# Nanobody design against an Activator of Hsp90 ATPase homologue 1/2-like C-terminal domain-containing protein from Bacteroidota

Target: MIHRIVEKSIMIHVKPEIVWQVFTNARLTRQMGGEYVTDWKTGSAFGWKGLDGRMYTNGKILDLVPGKMIRHDLLNDCNSKEQTAVITYHFHEKQGSTLLQAREEIMYAVTEKQYREVSQGWNAALEAVKQIAEANNIP

Starting nanobody, numbered sequentially rather than by an antibody scheme: QVQLVESGGGLVRTGGSLRLSCAASGSSSVIRATKWYRQAPGLQREWIATIRNNGEVEYASSVEGRFTGSRENEETVYLYLNNLEPEDTAVYYCEVISRHFGLPYWGQGTQVTVSS

Modelled complex:
Amino acid sequence: MIHRIVEKSIMIHVKPEIVWQVFTNARLTRQMGGEYVTDWKTGSAFGWKGLDGRMYTNGKILDLVPGKMIRHDLLNDCNSKEQTAVITYHFHEKQGSTLLQAREEIMYAVTEKQYREVSQGWNAALEAVKQIAEANNIP
Amino acid sequence: QVQLVESGGGLVRTGGSLRLSCAASGSSSVIRATKWYRQAPGLQREWIATIRNNGEVEYASSVEGRFTGSRENEETVYLYLNNLEPEDTAVYYCEVISRHFGLPYWGQGTQVTVSS
């Protein structure tokens, strides 16, 4: 059951192919403190591994359109396997730039403070993607 | 806005103890773990401990048995440094891991100096 939704976007002044690599190329992704552990196929396991080699999140890829969209969930880290969030990224090309949209569907009750912190977390995450993508643009 | 402040450093003699703290504001409900690092002059930054939101702590072998990490609340963790040696002299930093990836948040660090 969806309780709250956070939806944020950011304009990134490089092509979607470069922004996609921030998620899929570990050399770039590690600049955000870790890397994804997944084969990038619908239905596959999806997780975040920190620079220390430890797993911090788990979930599954729910839908994937290479270079355009990633949809995955986050599971409860206990044995329940309960879905706690569904996250969707859209990579929209805008004349050589990318409008990156992130949407999080929160599956548990949150306070207004908690909701604002999740929202602020997305602002910071999108800014990090922008900085890394723009720093690694090769004309 | 997330802000990280390390404190509790100082000058101690060999065998002494200190308690470091890391306070994170504006992100407490999204934090999954807080990590401690240190950097001695002229050396690469070294990971030393990870304190998970559930209270589990992992240590680097160089400090295991001497350092103890704990979480006080959603915003604050401690690192207890015991039986300090001159090679523990470094600036100590904390970093948070949140449910949202992004640029690492680092504080300015707190200096620990261990005299012989």

All structures and outcomes here come from computed models of the complex, not from measurements.

## CDR1 and CDR2

Applied to the starting design, our first reference, S28L is predicted to be binding-neutral. In CDR1, S28 hydrogen-bonds to target K113 and, through its backbone, to target E117. Leucine keeps neither bond, and binder S29 loses its backbone bond to E117 too, so these links seem dispensable.

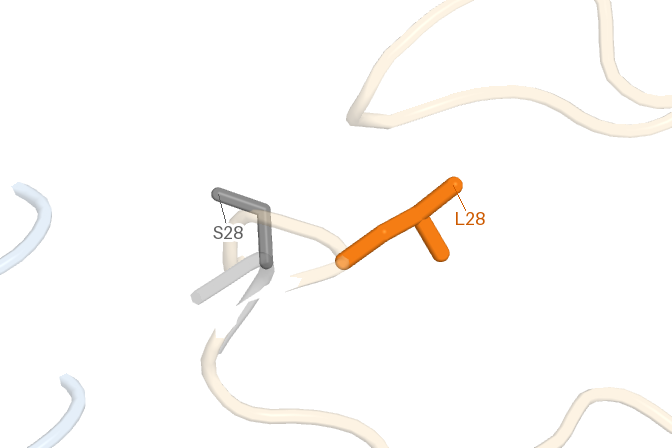
S28L with the old binder overlaid on the new pose, old side chain gray and new orange; target residues, blue in close-ups, are too distant to appear. Dashes in these pictures mark polar contacts in a single prediction; the discussion ignores those that don't recur across predictions.

Carrying V30S, the modelled complex appears less stable than the reference. This CDR1 valine rests against target V118 on a helix. Serine is probably too small and polar to cover that spot, though the variant's pose is too uncertain to confirm it.

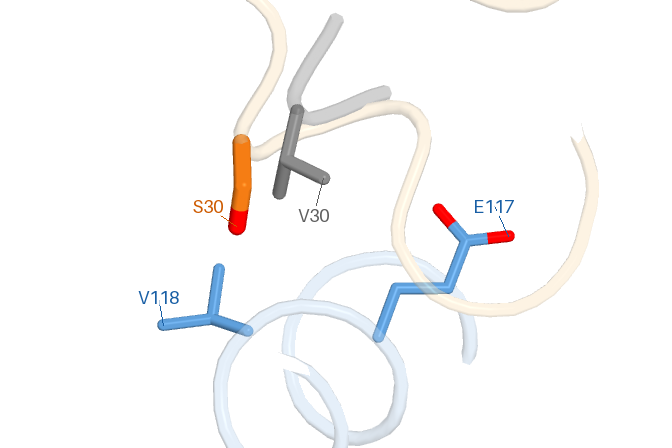
V30S beside target E117 and V118.

E58Q leaves the nanobody a weaker predicted binder. In CDR2, E58 lies against target R54 and forms a salt bridge with it. Glutamine manages only a hydrogen bond, and since its shape is nearly the same, the negative charge is likely what matters.

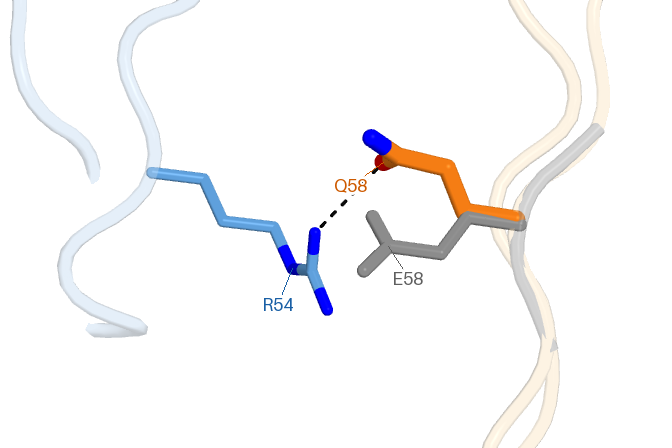
E58Q and target R54, with the old binder overlaid on the new pose.

## CDR3 and the neighbouring CDR1

H100S is computed to be far worse than the reference. This CDR3 histidine hydrogen-bonds to target E104 and W122 while fitting against V118, G121 and W122. No reliable pose emerges with serine, which presumably can neither fill the space nor reach both polar partners.

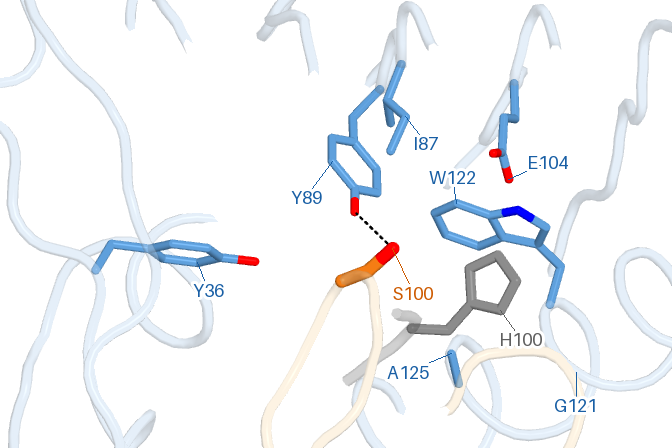
H100S among target residues including E104, G121 and W122.

With A33S, predicted affinity stays about where it is. Either side chain at this CDR1 position sits against target Y56, so a small polar residue seems tolerated. Other contacts shuffle: binder S29 and V30 lose links to the target helix, while binder S28 settles against Q114 and E117 and binder Q1 bonds to Q120.

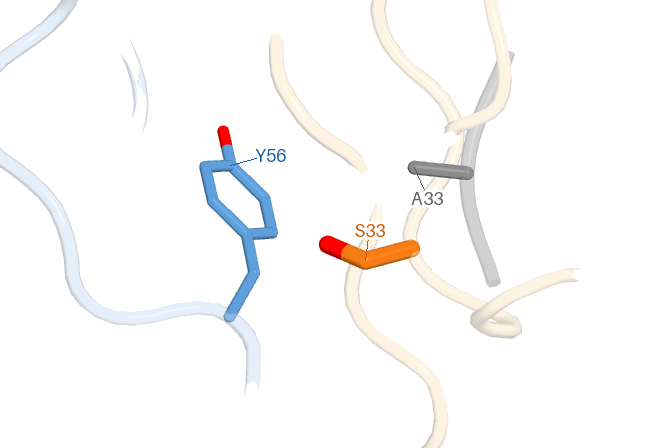
A33S next to target Y56.

Applied to the reference, F101W disfavors binding in the model. F101 in CDR3 occupies a hydrophobic pocket formed by target F23, M32, Y36, W48, Y89 and V129. The larger indole may simply not fit, but the variant cannot be placed with confidence.

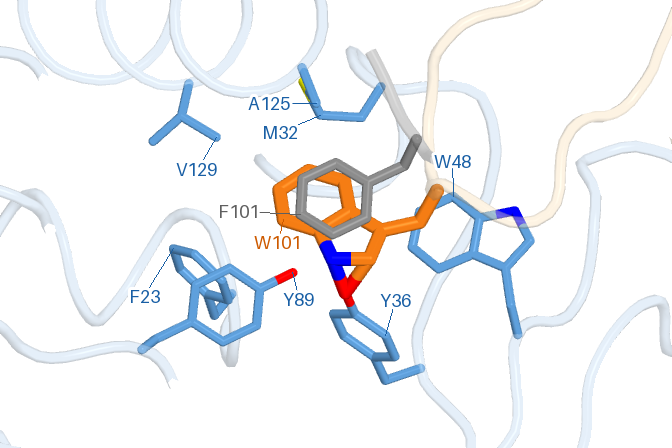
F101W with target F23, M32, Y36, W48, Y89, A125 and V129.

Carrying S27R, the predicted complex looks about as stable as the reference. The CDR1 serine only grazes target E117. Arginine also brushes Q120, G121 and A124 without forming a salt bridge, and a new contact between binder F101 and target W122 brings no evident benefit.

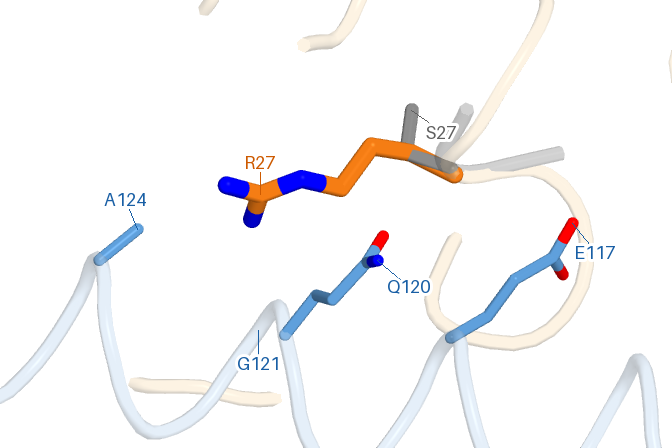
S27R near target E117, Q120, G121 and A124.

R99T makes the nanobody a much weaker binder in the prediction. From CDR3, R99 forms a salt bridge with target E104 and a hydrogen bond with target Y108. Threonine lacks both the reach and the charge, which plausibly explains why no dependable pose is found.

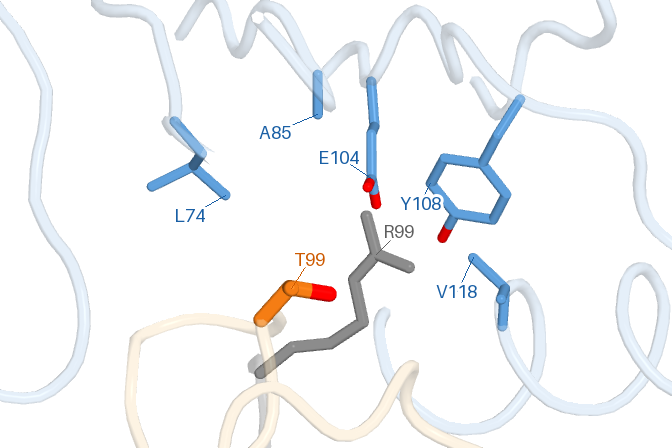
R99T among target residues including L74, E104 and Y108.

P104Q comes out far better than the reference in the calculation and becomes the new reference. This CDR3 proline has no consistent target contact, and glutamine only just reaches target G33, too little to explain so large a gain. Removing proline's backbone constraint may let the loop seat better.

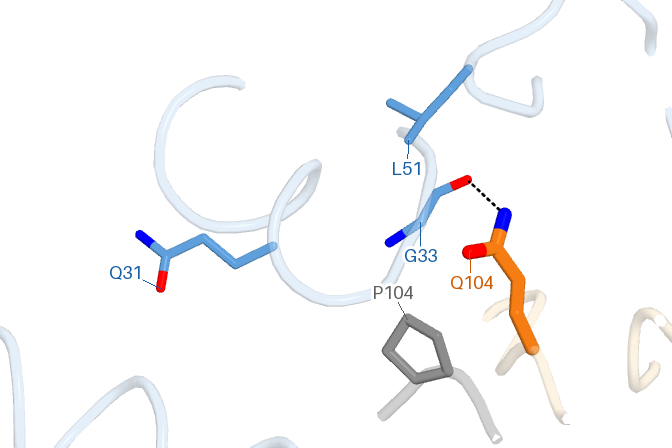
P104Q near target Q31, G33 and L51.

## CDR2 and CDR1 around the target's strand and helix

With R52S, predicted affinity falls. In CDR2, R52 hydrogen-bonds to the backbone of target M55 and leans on Y56, whereas serine holds on to nothing, probably because it is too short. Binder R32 picks up contact with Y56, but binder L103 comes off target A128.

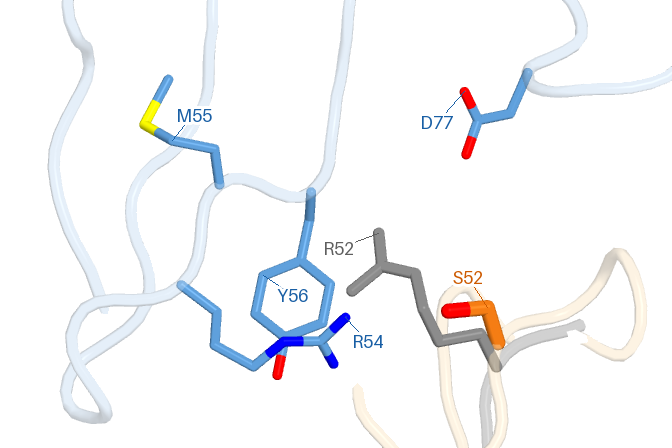
R52S with target R54, M55, Y56 and D77.

Applied to the reference, S29D is predicted to strongly disfavor binding. In CDR1, S29 touches target Q114 and hydrogen-bonds to E117 through both backbone and side chain. Aspartate trades these for contact with target Y108, and binder L103 again leaves A128. A33S loses the same bonds harmlessly, so repulsion from E117 is the likelier cause.

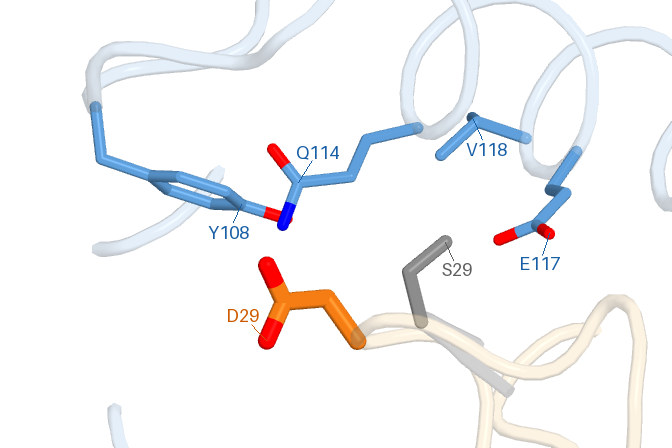
S29D with target Y108, Q114, E117 and V118.

Carrying V30T/N53R, the modelled complex appears more stable than the reference, and both mutations are kept. In CDR1, threonine preserves valine's branched shape, unlike serine, though it only skims target E117 and V118. In CDR2, N53 has no steady partner, while arginine lightly touches target D77, a possible charge attraction.

Binder S27 also gains hydrogen bonds to the backbone of target E117 and G121, while framework E74 comes near the like-charged E117. Neither mutation is tested alone, so the credit cannot be divided.

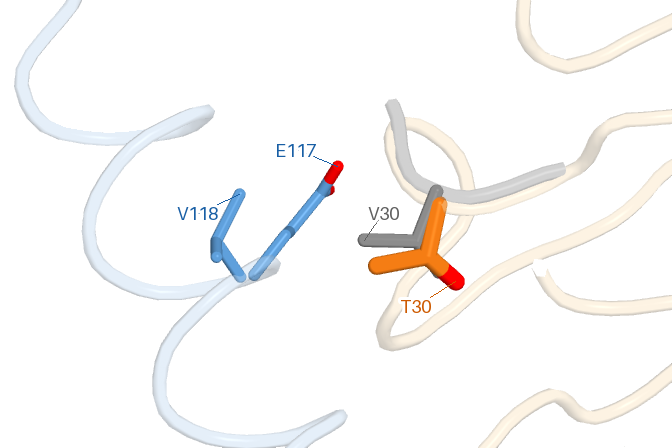
V30T beside target E117 and V118.

## CDR3 and CDR1 around the pocket and strands

R32Y/G102M leaves the nanobody a much weaker predicted binder. In CDR1, R32 bonds to the backbone of target Y56 and lies against T57; tyrosine touches both but drops the bond. In CDR3, G102 grazes target M32 and W48, while methionine makes no lasting contact.

Binder T30 gains packing on target V118, but binder S27 and S29 lose contacts with that helix. The CDR3 turn may need glycine's flexibility, though either mutation could be responsible.

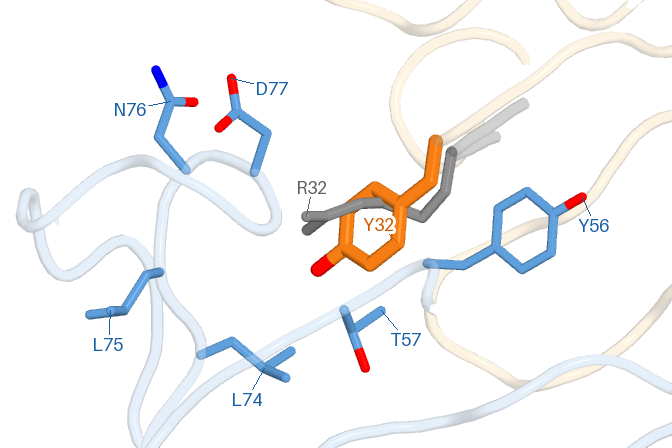
R32Y among target residues including Y56, T57 and D77.

R99W/F101L, both in CDR3, is computed to be far worse than the reference. Tryptophan keeps the arginine's contact with target L74 but loses the E104 salt bridge and Y108 hydrogen bond. Leucine stays in the pocket yet no longer reaches target V129.

Binder L103 also lets go of target M32 and A128, and small gains elsewhere do not compensate. The result fits R99T and F101W in suggesting that both original residues suit their sites, without showing which substitution costs more.

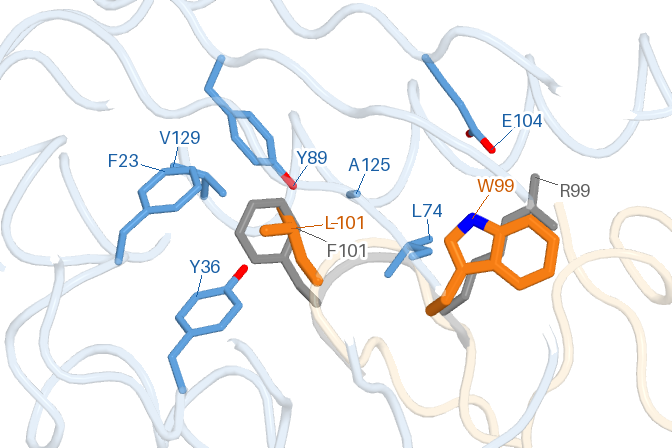
R99W/F101L with target residues including F23, Y36, L74, E104 and V129.

With S98T, predicted affinity is essentially unchanged. Neither residue at this CDR3 position engages the target, so the extra methyl seems harmless. Binder T30 gains packing on target V118, but the reference stays as it is.

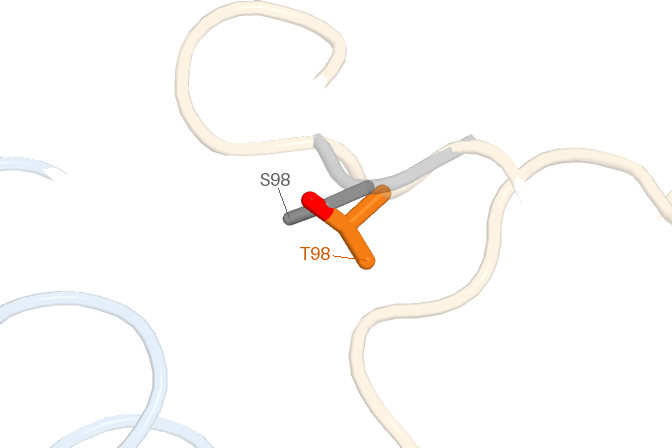
S98T, with no target residue near enough to be drawn.

Applied to the reference, R32E favors binding in the model and is carried forward. The CDR1 glutamate still lies against target T57 but gives up the bond to the Y56 backbone, so losing that bond alone probably does not explain R32Y/G102M.

Binder K35 now hydrogen-bonds to target Y56 and binder T30 packs against V118, while binder L103 leaves M32. The benefit may come from this rearrangement, since the glutamate itself gains no partner.

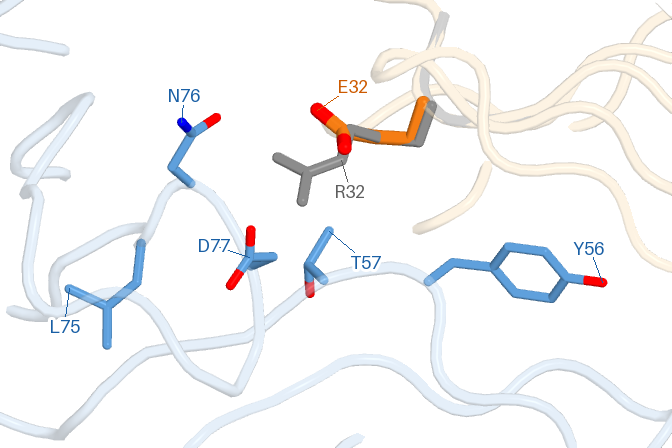
R32E with target Y56, T57, L75, N76 and D77.

Carrying Y105R, the predicted complex appears less stable than the reference. At the end of CDR3, tyrosine just brushes target A124, and arginine has no steady contact. The bond from binder K35 to target Y56 disappears, although binder H100 gains a bond to the W122 backbone and binder L103 regains M32. These mixed changes do not clearly explain the decline.

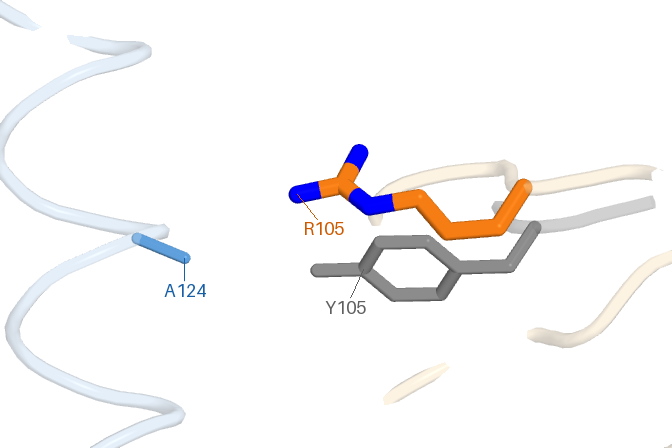
Y105R near target A124.

## What the target wants from a binder

The best design carries V30T/R32E/N53R/P104Q. It is predicted to bind far better than the start, with a confidently modelled interface in which binder Q104 hydrogen-bonds to the backbone of target G33.

Final sequence: QVQLVESGGGLVRTGGSLRLSCAASGSSSTIEATKWYRQAPGLQREWIATIRRNGEVEYASSVEGRFTGSRENEETVYLYLNNLEPEDTAVYYCEVISRHFGLQYWGQGTQVTVSS

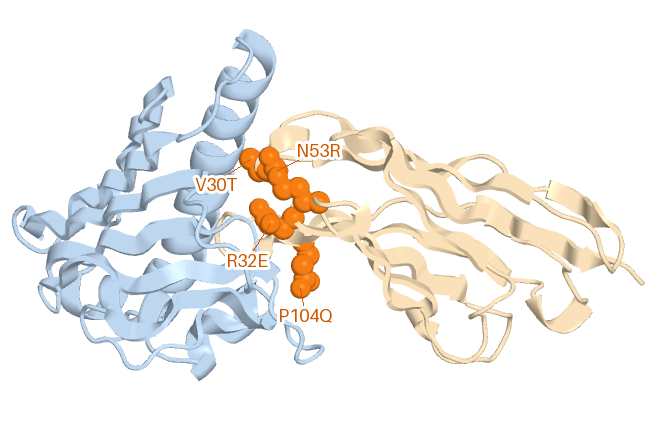
The final complex, target pale blue and binder pale orange, with side chains that differ from the start as orange spheres.

The predictions favor a CDR3 core of R99, H100 and F101: a long cation for target E104 and Y108, a hydrogen-bonding ring between E104 and W122, and a phenyl ring in the hydrophobic pocket. Binder L103 adds nonpolar contact with target A124, A125 and A128, and glutamine is much preferred to proline at binder position 104.

Around target R54 to T57, the models favor an acid at binder position 58, arginine at 52, and glutamate over arginine at 32. Along the helix bearing E117 and V118, they favor a small neutral residue at binder position 29 and a branched one at 30, with threonine supported only together with R53. Binder positions 27, 28, 33 and 98 tolerate the substitutions tried.

The predictions argue against shortening binder R52, R99 or H100, enlarging F101, neutralizing E58, and placing aspartate at 29, serine at 30 or arginine at 105. R32Y/G102M and R99W/F101L are also disfavored as pairs.